# Editing a minibinder against a Caudoviricetes coil containing protein

An arginine on a loop of the target offers a binder a positive charge, a long side chain to lie against and a backbone open to hydrogen bonds. The target is a coil containing protein from unclassified Caudoviricetes, possibly a single domain of it, and the binder is a 67-residue helical miniprotein.

Target sequence: METPKLPIHYRYYDTVCQTGVVIVEQKFYPIRETPCFYFVLGEFDYKLHVAGNDRSHHAKRVGKNSTRSKCYPTKELALNSFLIRKRKQAIHAKRALKQTEIILTNEELIKPENFKRVYGSKEVMIPAESHVSNNFVFD

Starting binder: QEKTPQEIFDESIQEEIEDSELYEYAYYGNEDLYDEIEDQINYYFYLYEQGEITDEELYELIKDLLF

All structures and binding outcomes here are predicted, and none is measured. Each variant is made from the best design so far, called the working design. Residues belong to the binder unless marked as the target's.

1. Does the Y23W, Y27H, N42S variant lose or gain affinity relative to the starting design? Result: It loses a great deal of predicted affinity. W23 and H27 still touch target R68, but the tyrosines' hydrogen bonds to target Y72, S81 and the R68 and S69 backbone disappear. S42 bonds to the backbone of target A59 instead of R61. No single edit can be blamed.

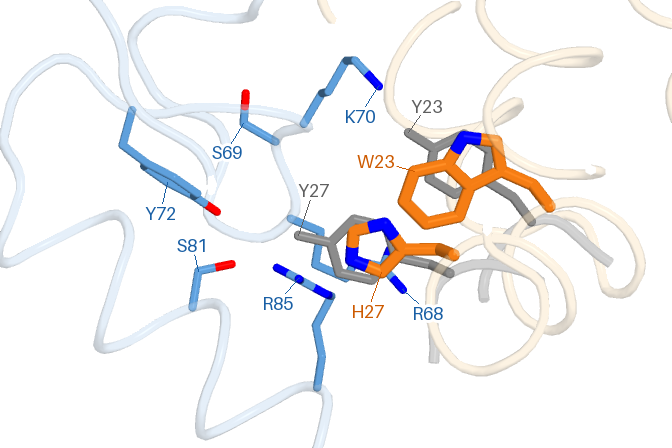
Y27H and Y23W, with old side chains gray and new ones orange, beside target R68, S69, Y72 and S81 in blue. Only one of the repeated predictions is pictured each time, with dashes for its possible hydrogen bonds; the discussion ignores those that don't recur across predictions.

2. What happens to binding when the binder carries G29H? Result: Predicted binding improves. Glycine at this helix 2 position has no lasting contact, whereas histidine rests against target Q89 and H92, probably covering otherwise unused surface. G29H is carried forward.

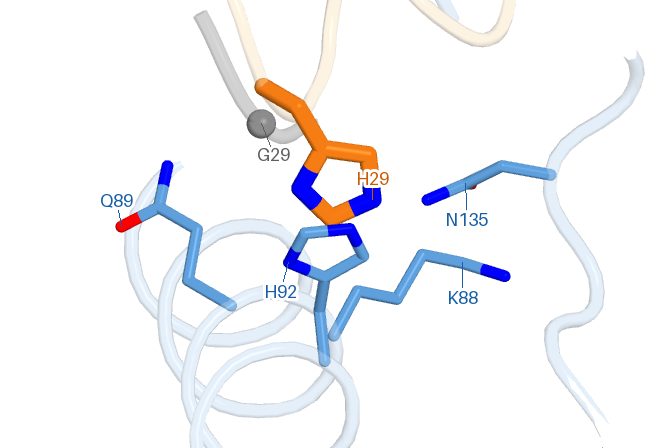
G29H with target K88, Q89 and H92.

3. Is the Y28F, E31D, E38D, F45L variant a downgrade from the working design? Result: Yes, a predicted downgrade. The shorter D31 loses salt bridges to target R11 and K70, F28 leaves target I84, and L45 leaves target F37. New salt bridges from D38 to target K60 and K70 apparently do not compensate.

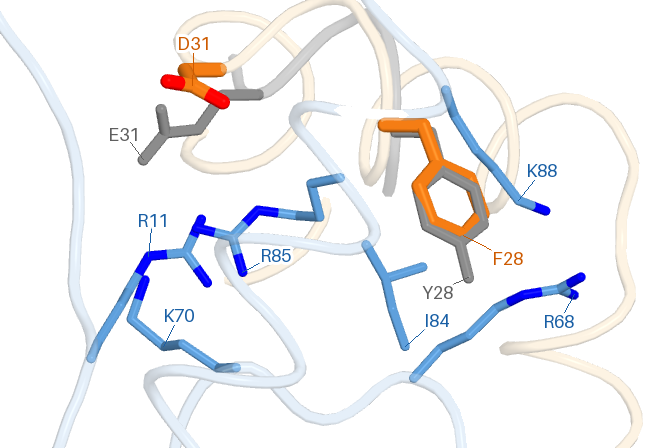
Y28F and E31D with target R11, K70, I84 and R85.

4. Does the E7D, Q14E, Y23F, Y27F variant bind less well than the working design? Result: Yes, far less well in the prediction. D7 loses target C36, E14 drops the hydrogen bond to target R61, and F23 only grazes target R68. F27 stays against target R68 and R85 without the tyrosine's hydrogen bonds. This variant cannot separate those losses.

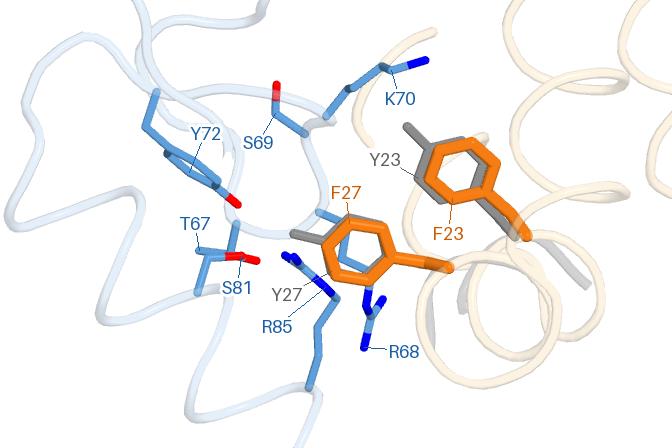
Y27F and Y23F with target R68, S69 and R85.

5. Is the E21M, Y25I, Y27T, Y28E variant a stronger binder than the working design? Result: No, it is predicted to be far weaker. The binder cannot be placed reliably, so its new contacts are unknown. Stripping helix 2 of rings that lay against target R68, I84, R85, K88 and F138 plausibly removes much of its grip.

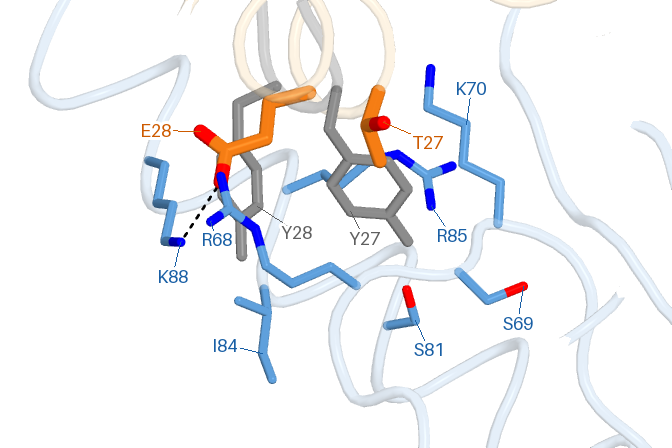
Y27T and Y28E with target R68, I84, R85 and K88.

6. Does the Y27H, Y28R, H29W, E49D variant lose or gain affinity? Result: Predicted affinity falls sharply. No dependable binding arrangement emerges. R28 would bring positive charge toward target R85 and K88, but that repulsion is conjecture, since both neighbours change too, as does the partner of target R32.

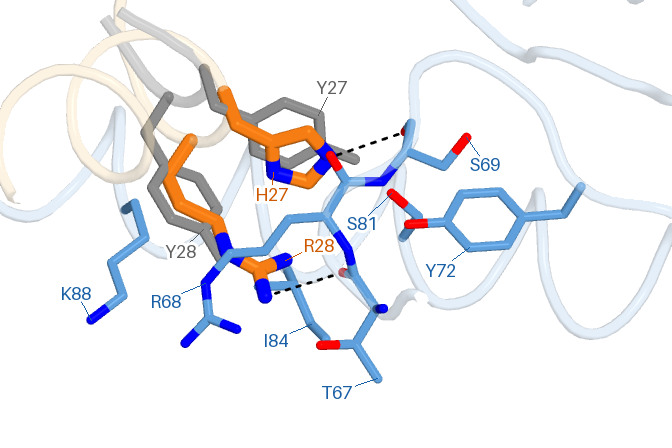
Y27H and Y28R with target R68, Y72, I84 and K88.

7. What happens to binding with E18L, Y25F and F45E? Result: Modelled binding deteriorates greatly. Leucine cannot reproduce the hydrogen bonds from E18, in helix 1, to target S66 and the T67 backbone, a likely cost. E45 gains a salt bridge to target R61 but loses target F37, while F25 touches target F136 as well as F138.

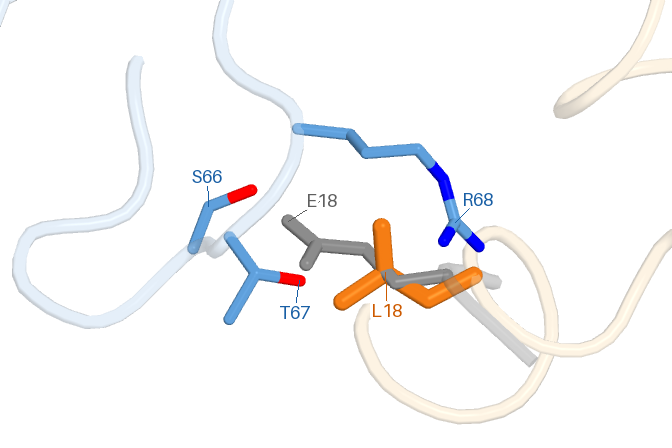
E18L with target S66, T67 and R68.

8. Should the Q14N, E24R, Y27A variant count as a downgrade? Result: Yes, a large predicted downgrade. The modelled complex is too uncertain to give contacts. R24 may repel target R68, with which E24 formed a salt bridge, and alanine removes the ring lying against target R68, S69 and R85.

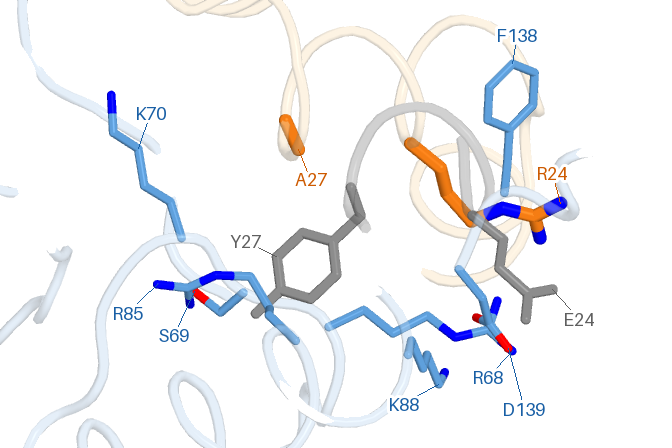
Y27A and E24R with target R68, S69 and R85.

9. Does the D10A, Y27F, Y34F, Y48W variant bind less well? Result: No, it is predicted to bind better. F27 keeps its packing against target R68, S69 and R85, and F34 against target K70, so their lost hydroxyl bonds appear dispensable. A10 still meets target F37, W48 merely brushes target R61, and E7 gains hydrogen bonds to target T34 and C36. The source of the gain is unclear, and all four edits are carried forward.

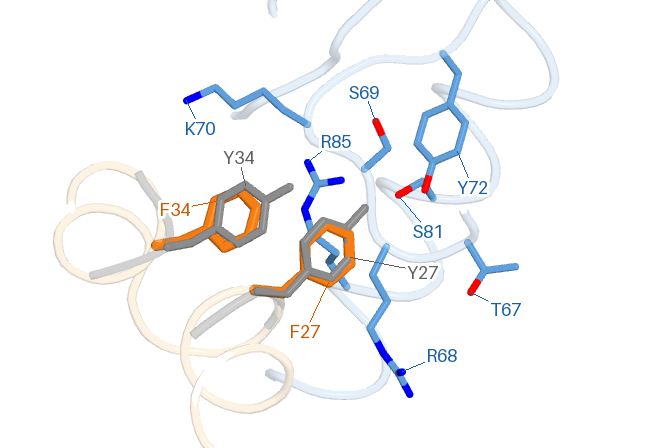
Y27F and Y34F with target R68, S69, K70 and R85.

10. Is the D35G, E38S, F45I, E49L variant a stronger binder? Result: No, it is computed to be much weaker. Helix 3 gives up salt bridges to target K70, K60, R32 and R61. I45 still touches target R61 and L49 finds target F39, but nonpolar contact seems a poor substitute for acids along this basic surface.

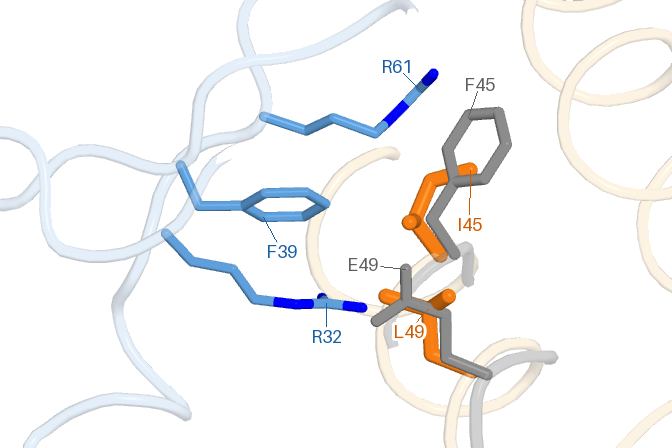
E49L and F45I with target R32, F39 and R61.

11. Does the K3I, E7D, E38D variant lose or gain affinity? Result: It gains predicted affinity. Position 3, in the opening loop, moves from target C36 to P35, whose nonpolar ring may suit isoleucine. D7 retains hydrogen bonds to target T34 and the C36 backbone, and D38 retains the salt bridge to target K60. Nearby, E11 picks up target F37 and N65. The edits enter the working design together and share the credit.

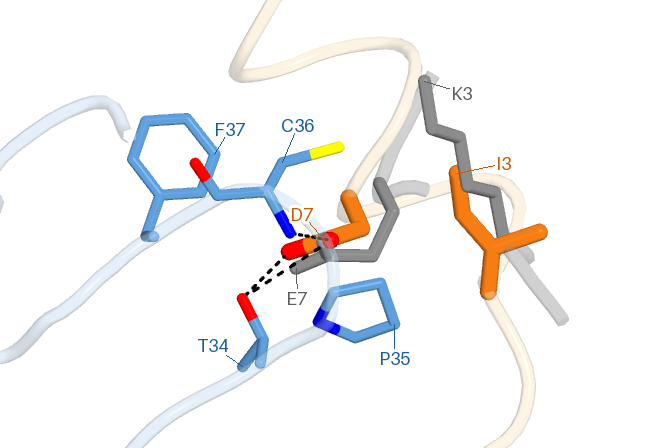
E7D and K3I with target T34, P35, C36 and F37.

12. What happens to binding with Y25F alone? Result: Predicted binding stays about level. Y25 leans on target F136, while F25 has no persistent partner, suggesting that this contact contributes little. The working design keeps Y25.

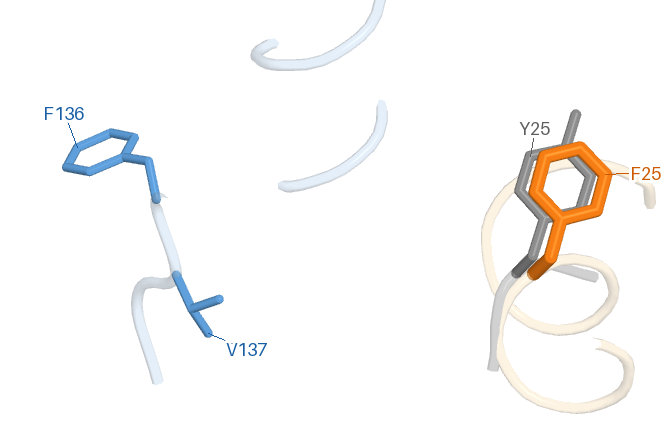
Y25F with target F136 and V137.

13. Is the T4S, I17V, E31P variant a downgrade? Result: No, the prediction is essentially a lateral move. Positions 4 and 17 have no regular target contact before or after, and E31 only skimmed target R11, Y13 and R85, so proline probably has little to take away. The edits are not kept.

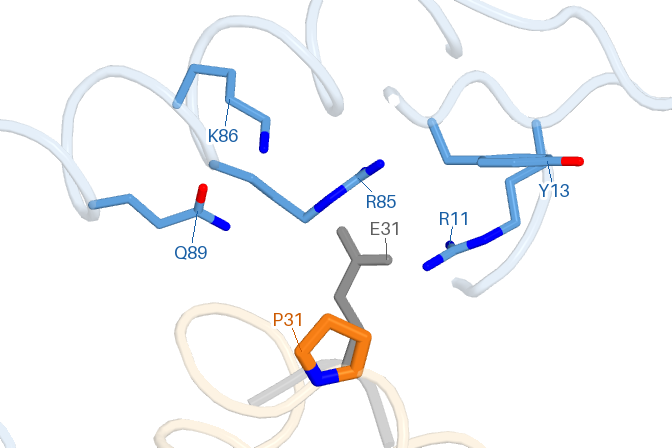
E31P with target R11, Y13 and R85.

14. Does the I17V variant bind less well? Result: No, it is expected to bind about as well. Neither side chain engages the target from this helix 1 position, which likely explains the indifference. I17 stays.

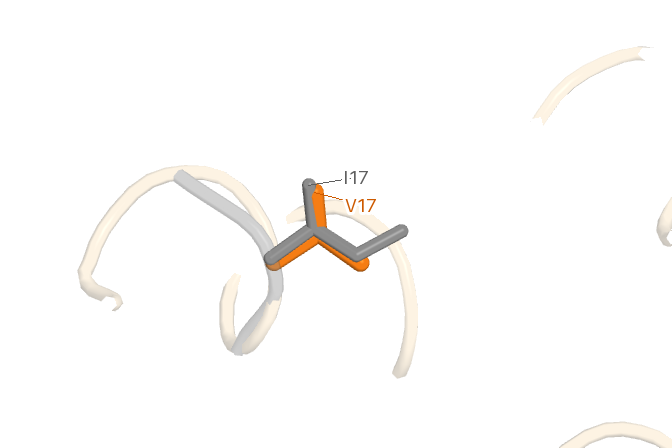
I17V, with no target residue close enough to draw.

15. Is the A10L, E21P, Y23F variant a stronger binder? Result: No, far weaker by prediction. F23 loses the hydrogen bond to the backbone of target R68 and most of its packing there. L10 meets target F37 as alanine did. Position 21 stays off the target, though proline could distort helix 2, so the hydroxyl is only one suspect.

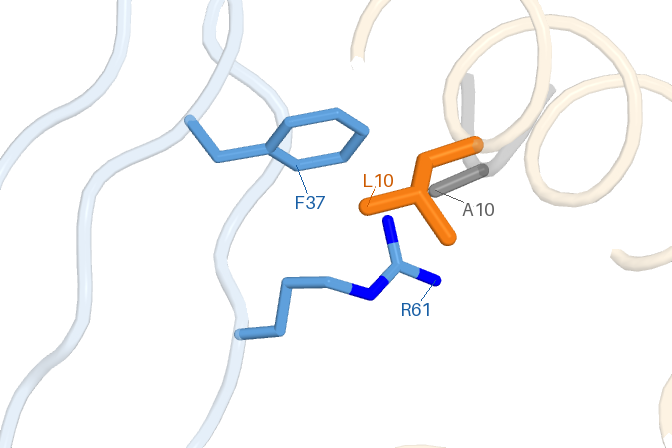
A10L with target F37 and R61.

16. Does the Q1Y, E11N, E24Q variant lose or gain affinity? Result: Neither, as predicted affinity hardly moves. Y1 adds contacts with target E33 and T34, N11 loses the hydrogen bond to target N65, and Q24 swaps the salt bridge to target R68 for a hydrogen bond. These changes may be minor or may cancel, and none is kept.

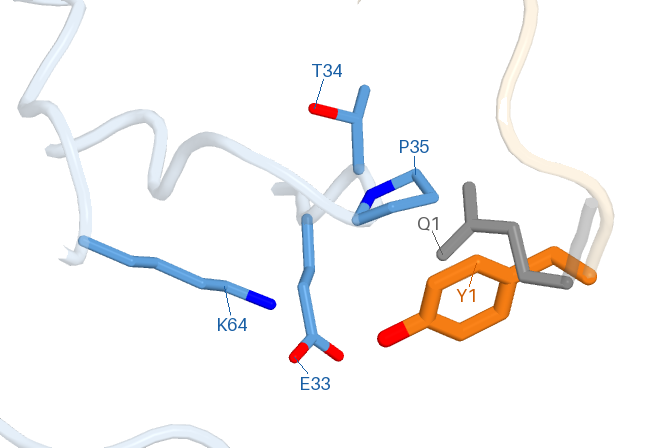
Q1Y with target E33, T34 and P35.

17. What happens to binding with E2A, E18K, F27D and Y46F? Result: Predicted binding deteriorates. D27 trades packing against target R68, S69 and R85 for a salt bridge to target R11, and Y23 lets go of target R68. K18 still bonds to target S66 and R68, F46 keeps target H57, and A2 remains peripheral. Looser packing around target R68 is a plausible cause.

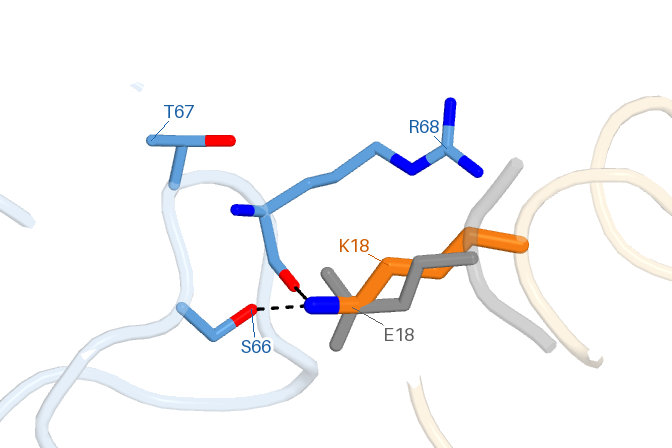
E18K with target S66, T67 and R68.

The best design is variant 11, which carries K3I, E7D, D10A, Y27F, G29H, Y34F, E38D and Y48W and is predicted to bind far better than the start.

Final binder: QEITPQDIFAESIQEEIEDSELYEYAFYHNEDLFDEIDDQINYYFYLWEQGEITDEELYELIKDLLF

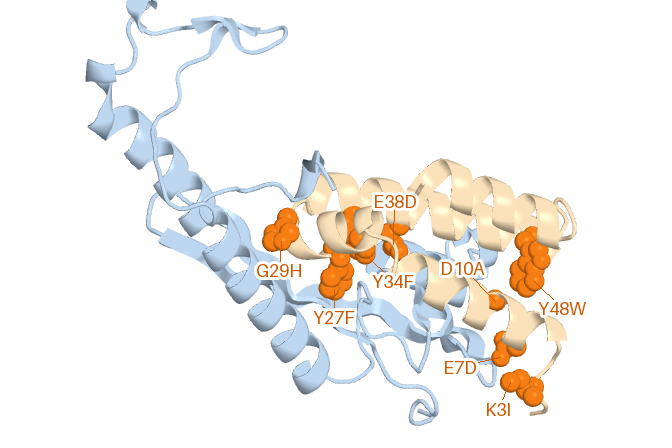
The final complex, with the target pale blue, the binder pale orange and side chains that differ from the start as orange spheres.

The predictions favor a binder that surrounds target R68, with E18 hydrogen bonding to its loop, tyrosine at 23, glutamate or perhaps glutamine at 24, and aromatic rings at 27 and 28 that also reach target R85. Phenylalanine suffices at 27. Histidine at 29, against target Q89 and H92, is the only gain traced to a single edit, and the other preferences are inferred from grouped edits.

In helix 3, the predictions favor acids at 35, 38 and 49 facing target K70, K60, R32 and R61, with phenylalanine at 34 and 45. Near target T34 to F37, they suit isoleucine at 3, an acid at 7 and alanine at 10. They argue against removing the rings of helix 2, replacing Y23 or E18, neutralizing the acids at 35, 38 and 49 together, or pointing positive charges at this already basic site.